A phenylalanine on a loop of bacterial ribosome-binding factor A, the target, sits among several side chains of the starting nanobody. All structures and binding outcomes here are computed predictions, not measurements.

Target: MTTHARPERVGQEIQAAIGALLTRGELRDPRIGFITITGVKVSPDLRVAKVFYSMLGTDQEKADTQKGLDAAKGFVRREVTSAVNLRVSPEIFFAFDASVGEGDKIDRLLREVRGKEGW

Starting nanobody: EVQLVESGGGLVQPGRSLTLSCAASGFTVSNAKMGWYRQAPGKQRELVAAIWGDYTRYADSVKGRFTISRDNAKNSIYLQMNSLRPEDTALYYCAALIFALNKVYWGQGTQVTVSS

The two are predicted to dock like this:
């Protein structure tokens, strides 16, 4: 082994892979709205990837989007693992990022969440 | 620079039709998830219609009356609104999720008012 995958680099690659899925229309679940991926945090052992997203819409559209993403996480896991060529397939979790799209207060909340997770 | 410019809104009588246009610049509409949202006073902004790849999606309230379309040569999307009702009165926004930038862009909106 000549290189090690770092959680930050793996997170960036996962974000790009999910972006490619969105570009190709591969997240087809109609419950998924207009989302952006605001960040990916990968555990130090590379076994868990928390994917943060934001969107604007009604409370119902946001709830539906979370359900659609949860239903799609097995598909996303397979596509990400293949696209990033990972030895260990990370579990994928989607979390709404309330800090984006509502100005600076949303940014503050996002920073607090990331700090509490201790990644 | 990404820009979305809506046009085609106005005051119309119930039962009439309007076509909204959204001209995009700074990206290619075929490389984005495109859509129309609307917001009436006192309500949350809601999805009306979306188009991406070979897929379209419509809100239940507009299904069968509204049609979204994309013209790649003009780098634009459209919303054909038939059988308009007073409850369709809203500010209509063009939205673009540009996958290469991982960002959603919004136009300034075009007002549609359905009233006798």

That phenylalanine is target Phe34. Numbering runs sequentially along each chain, not by an antibody scheme, and CDR1 to CDR3 are the nanobody's variable loops. Each round alters the baseline, the best binder so far.

Problem: Binder Phe99, in CDR3, rests against Leu22 and Thr23 of a target helix. Does p.Phe99Tyr outperform the baseline?

Solution: Yes, it is predicted to, and Tyr99 is carried forward. The contacts stay the same, so the added hydroxyl may simply suit a partly exposed position.

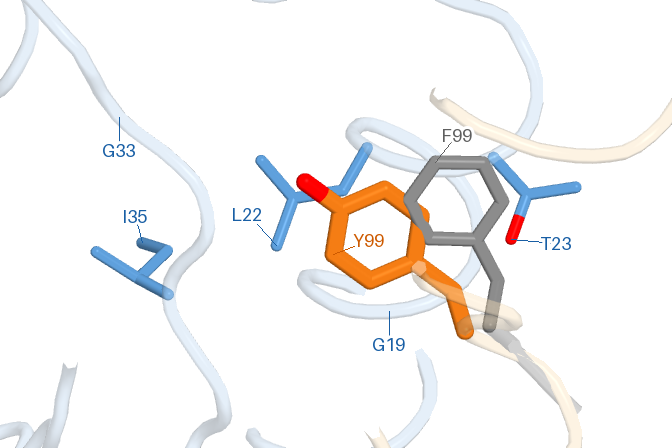
Substitution p.Phe99Tyr, with the old side chain gray, the new one orange, and target residues, including Leu22 and Thr23, blue. Each close-up shows one of several predicted models, with close polar atoms joined by dashes; only those that persist from model to model count as bonds in the text.

Problem: Binder Lys33, in CDR1, lies against target Phe34 and hydrogen-bonds to the backbone of Ile32 and Gly33. Would discarding p.Lys33Val mean missing a better binder?

Solution: No, predicted binding declines sharply, and no reliable pose emerges. Valine is short and its side chain cannot donate hydrogen bonds, which probably removes an anchor.

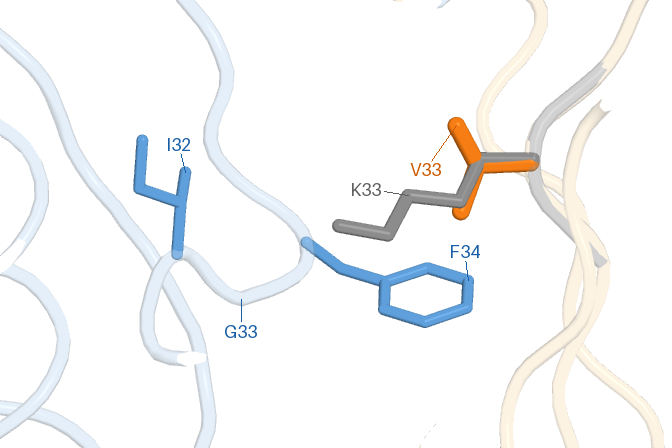
Substitution p.Lys33Val, laid onto the baseline pose beside target Ile32, Gly33 and Phe34.

Problem: Binder Arg57, in CDR2, touches target Pro30 and Arg31 and hydrogen-bonds to the Pro30 backbone. Is p.Arg57Trp a stronger binder?

Solution: No, it is modelled as about equivalent, so arginine stays. Tryptophan touches only Pro30, without the hydrogen bond, while binder Leu47 gains contact with target Phe34, perhaps compensating.

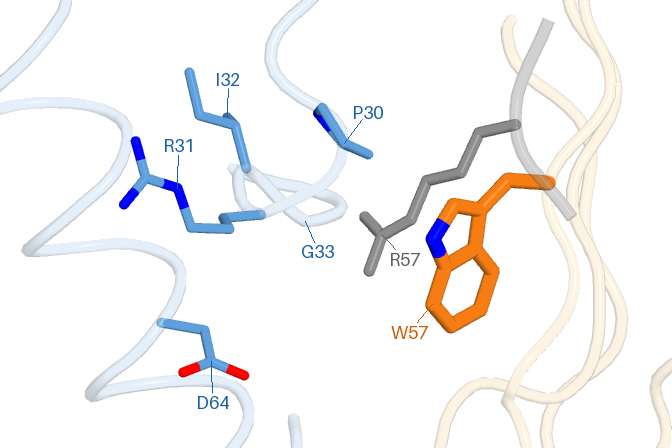
Substitution p.Arg57Trp near target Pro30 and Arg31.

Problem: In CDR2, binder Tyr55 contacts and hydrogen-bonds to target Arg28, while binder Arg57 meets target Pro30 and Arg31. Up, down or flat: where do p.Tyr55Gly and p.Arg57Asn together take binding?

Solution: Up, by prediction, and both join the baseline. Gly55 makes no lasting contact, Asn57 keeps the Pro30 backbone bond, and binder Trp52 now reaches target Gly25. Smaller side chains may let the loop settle closer, though this round cannot separate the substitutions.

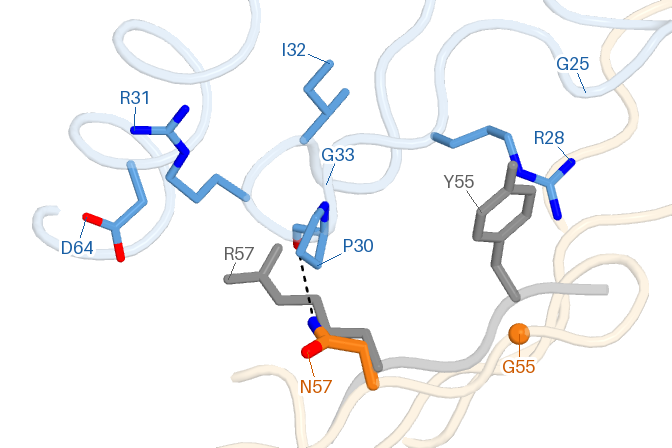
Substitutions p.Tyr55Gly and p.Arg57Asn near target Gly25, Arg28 and Pro30.

Problem: Binder Asn57 hydrogen-bonds to the target's Pro30 backbone. Does the reversal p.Asn57Arg make a better binder?

Solution: No, a far worse one in the prediction. Arginine makes the same bond, so the contacts do not explain the drop. Asparagine is evidently preferred, at least alongside Gly55.

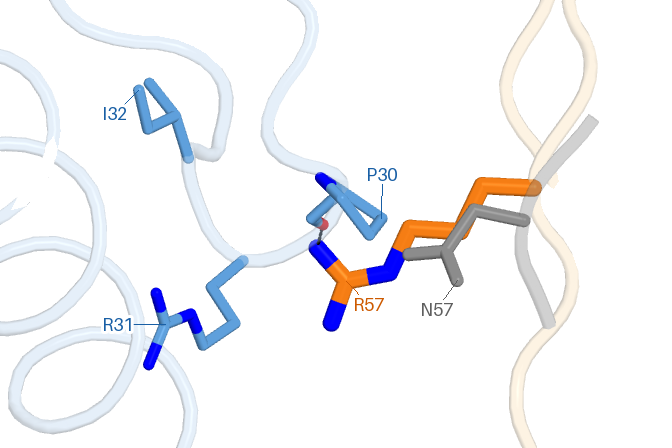
Substitution p.Asn57Arg near target Pro30, Arg31 and Ile32.

Problem: Binder Asn102, in CDR3, fits against Thr36 and Ile37 of a target strand, hydrogen-bonding to the Ile37 backbone. In what direction, if any, does p.Asn102Gln move binding?

Solution: Steeply downward, as computed. Glutamine only grazes target Gln15, Gly19, Thr36 and Ile37. Its extra methylene probably pushes the amide out of bonding position.

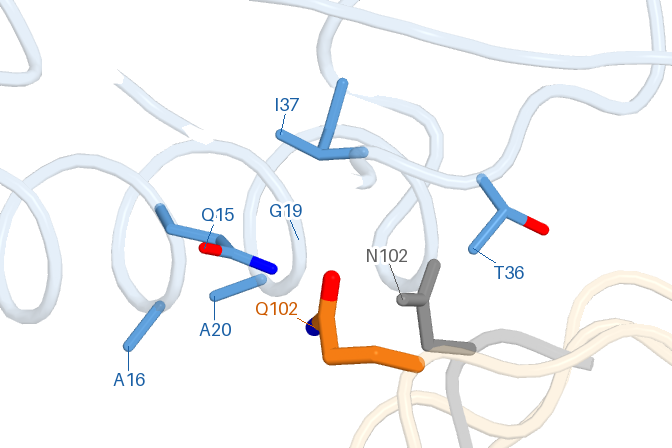
Substitution p.Asn102Gln near target Gln15, Gly19, Thr36 and Ile37.

Problem: Binder Tyr99 leans on target Leu22 and Thr23. Is it fair to say that p.Tyr99Trp outperforms the baseline?

Solution: No, it is predicted to underperform. Tryptophan meets target Gly19 and Thr23 but leaves Leu22, and binder Asn102 loses its packing against target Ile37. The larger ring may shift CDR3.

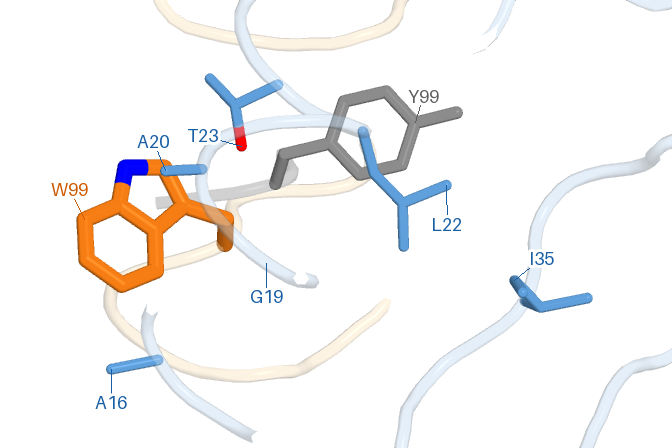
Substitution p.Tyr99Trp near target Gly19, Leu22 and Thr23.

Problem: Binder Tyr99 covers target Leu22 and Thr23, and its CDR3 neighbour Ala100 just brushes Thr23. Would skipping the pair p.Tyr99Asn and p.Ala100Asn forfeit a better binder?

Solution: No, modelled binding falls greatly. Asn99 hydrogen-bonds to Thr23, Asn100 finds no steady partner, and binder Lys33 loses its bond to target Ile32. Losing the ring is a plausible cause, but neither substitution is tested alone.

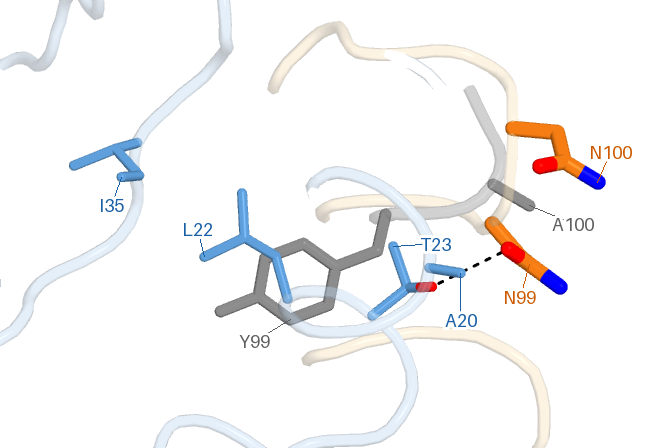
Substitutions p.Tyr99Asn and p.Ala100Asn near target Leu22 and Thr23.

Problem: Binder Ala32, in CDR1, has no consistent contact with the target. Is p.Ala32Gly a stronger binder?

Solution: No, it is expected to be weaker. Glycine makes no steady contact either. Binder Asn57 and Leu97 gain packing against target Pro30 and Ile35 respectively, while binder Trp52 leaves target Gly25. The effect seems indirect, perhaps through a looser CDR1.

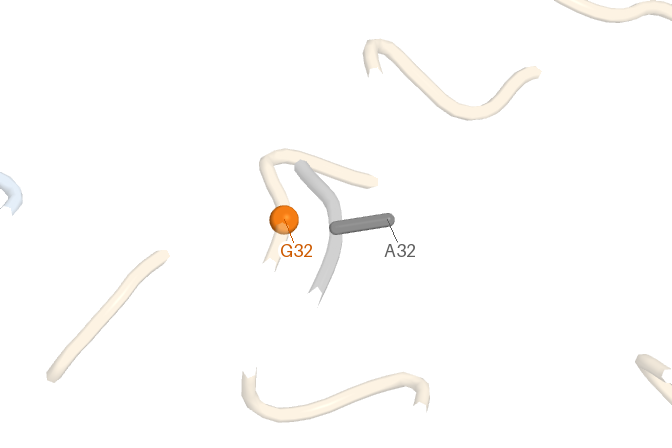
Substitution p.Ala32Gly, with no target residue close enough to draw.

Problem: Binder Gly35, in CDR1, lightly touches target Phe34. Is binding up, down or flat with p.Gly35Ala?

Solution: Far down, in the prediction, with no dependable pose. Even one methyl group may take up space that the Phe34 ring needs.

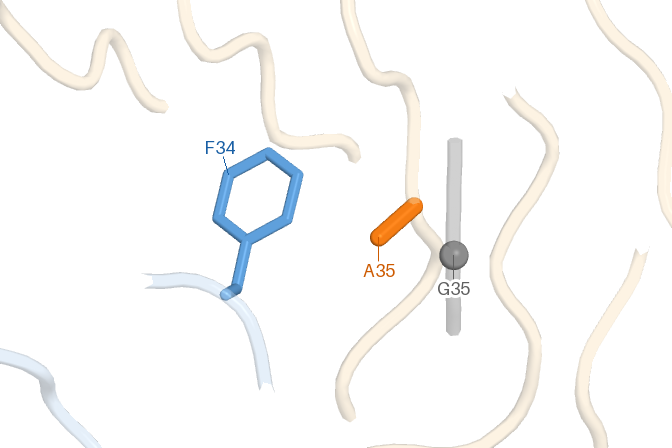
Substitution p.Gly35Ala beside target Phe34.

Problem: Binder Gly35 skims target Phe34, and binder Tyr99 sits on target Leu22 and Thr23. Do p.Gly35Asp and p.Tyr99Arg together improve the binder?

Solution: No, it is predicted to be much worse and cannot be placed with confidence. Both substitutions bring charge to largely nonpolar contacts, and either or both could be responsible.

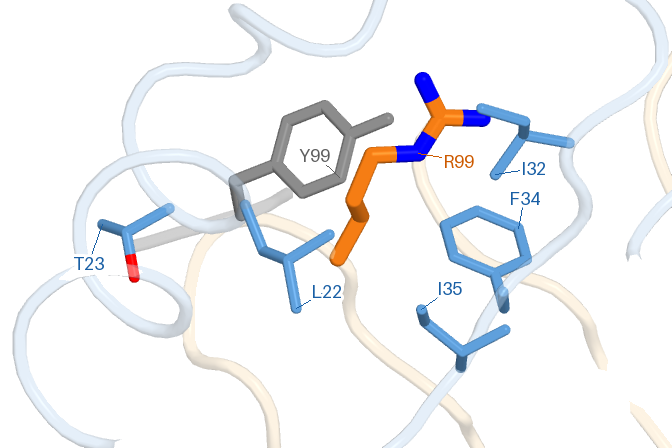
Substitution p.Tyr99Arg near target Leu22, Thr23 and Phe34.

Problem: Binder Lys33 bonds to the backbone of target Ile32 and Gly33 while flanking Phe34. Which way, if any, does p.Lys33Thr move binding?

Solution: Sharply downward, as modelled, leaving no trustworthy pose. Threonine can donate a hydrogen bond but, like valine, probably lacks the reach.

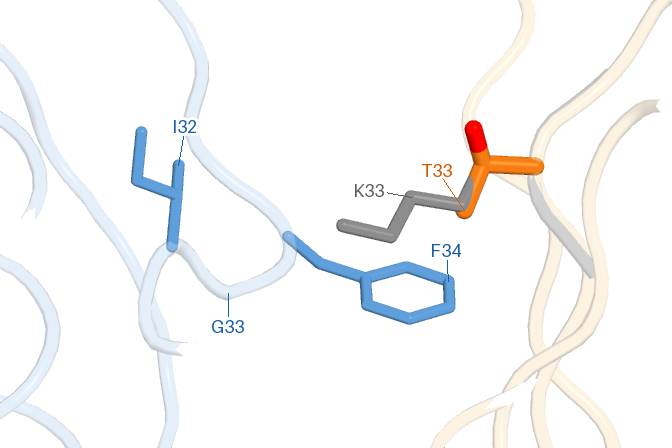
Substitution p.Lys33Thr, laid onto the baseline pose beside target Ile32, Gly33 and Phe34.

Problem: Binder Leu97, in CDR3, presses against target Phe34. Does p.Leu97Phe outperform the baseline?

Solution: No, it underperforms by a wide predicted margin. Phenylalanine keeps Phe34 and adds target Leu22, but binder Arg45, Tyr99 and Asn102 lose packing against target Leu56, Leu22 and Thr36 respectively. The added bulk likely displaces other parts of the interface.

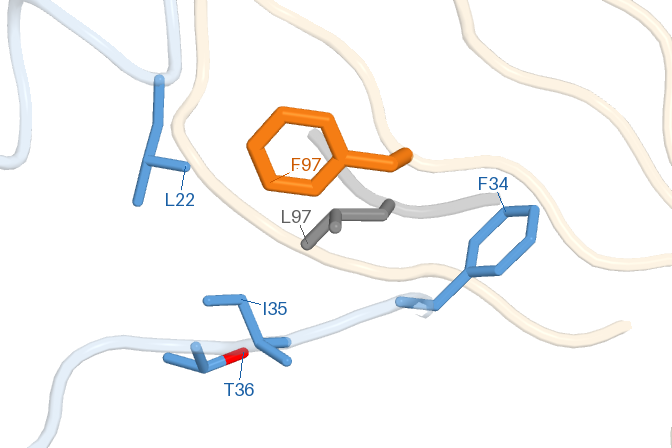
Substitution p.Leu97Phe near target Leu22 and Phe34.

Problem: Binder Trp52, in CDR2, lies over target Gly25. Would leaving out p.Trp52Phe mean missing a better binder?

Solution: Yes, it is predicted to bind better, and Phe52 enters the baseline. The Gly25 contact persists, so the contacts offer no explanation, though the smaller ring may fit this loop more easily.

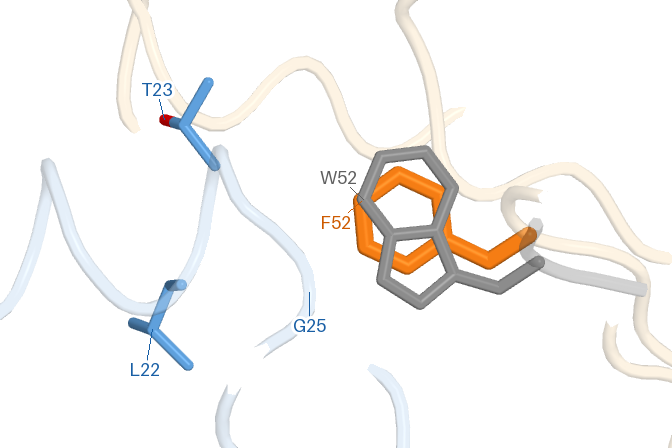
Substitution p.Trp52Phe near target Leu22, Thr23 and Gly25.

Problem: Binder Lys33 still touches target Phe34 and bonds to the backbone of Ile32 and Gly33. Is p.Lys33Val stronger than the updated baseline?

Solution: No, it is computed to be far weaker, again without a reliable pose. The lysine's backbone bonds appear to matter here too.

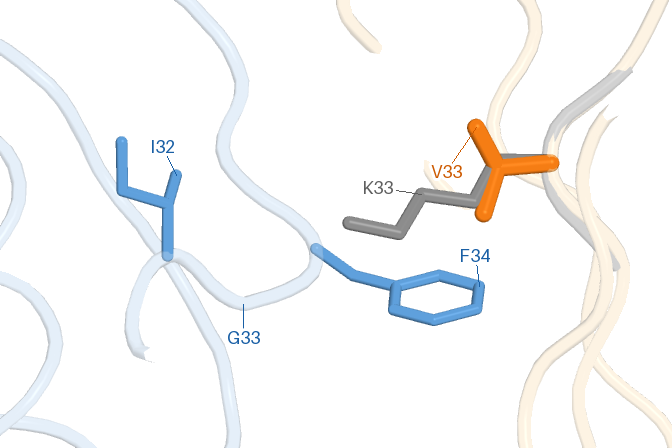
Substitution p.Lys33Val, laid onto the updated baseline's pose beside target Ile32, Gly33 and Phe34.

Problem: Binder Tyr99 remains against target Leu22 and Thr23. Up, down or flat: how does p.Tyr99Met affect binding?

Solution: Down, by a large predicted amount. Methionine touches the same residues, so contacts alone do not account for it. A flexible chain may cover the helix less well than a flat ring.

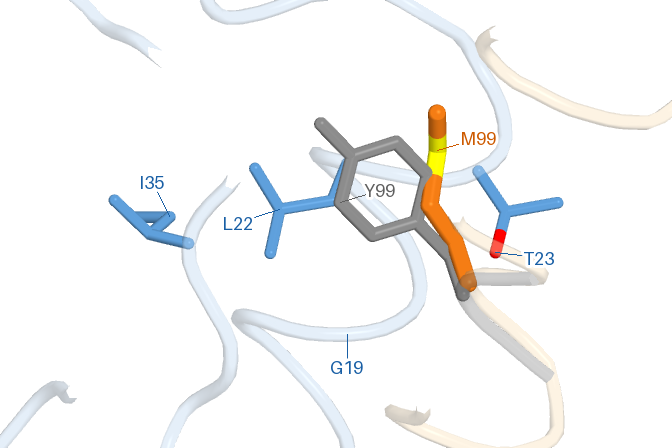
Substitution p.Tyr99Met near target Leu22 and Thr23.

The best design overall carries p.Trp52Phe, p.Tyr55Gly, p.Arg57Asn and p.Phe99Tyr. It is predicted to bind far better than the start, with a confidently modelled interface.

Final nanobody: EVQLVESGGGLVQPGRSLTLSCAASGFTVSNAKMGWYRQAPGKQRELVAAIFGDGTNYADSVKGRFTISRDNAKNSIYLQMNSLRPEDTALYYCAALIYALNKVYWGQGTQVTVSS

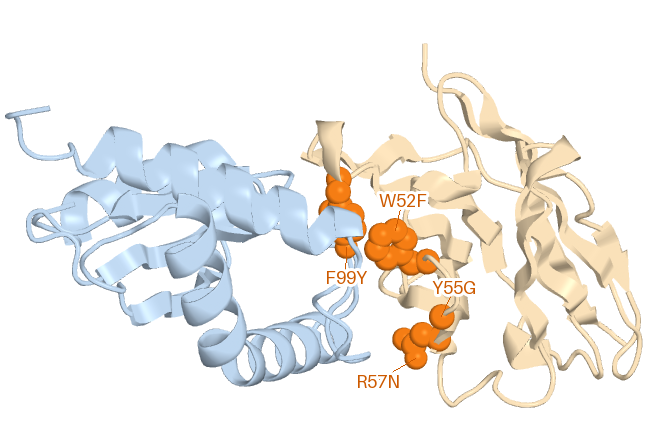
The final complex, with the target pale blue, the binder pale orange, and side chains that differ from the start as orange spheres.

The predictions favor a binder that surrounds target Phe34 with Lys33, Tyr37, Ala50, Ala95 and Leu97, and keeps glycine at its own position 35. They also favor polar side chains of suitable length to meet the target backbone: binder Lys33 for target Ile32 and Gly33, Asn102 for target Ile37, and Asn57, accompanied by Gly55, for target Pro30.

Single aromatic rings fare best at two binder positions, with Tyr99 against target Leu22 and Thr23 and Phe52 against target Gly25. Framework residues Gln44, Leu47 and Trp106 add contacts along the target stretch from Leu56 to Glu61, although no round tests them.

The predictions argue against shortening binder Lys33, lengthening Asn102, enlarging Gly35 or Leu97, trimming Ala32 to glycine, restoring Arg57 alongside Gly55, or replacing Tyr99 with a larger ring or a nonaromatic side chain.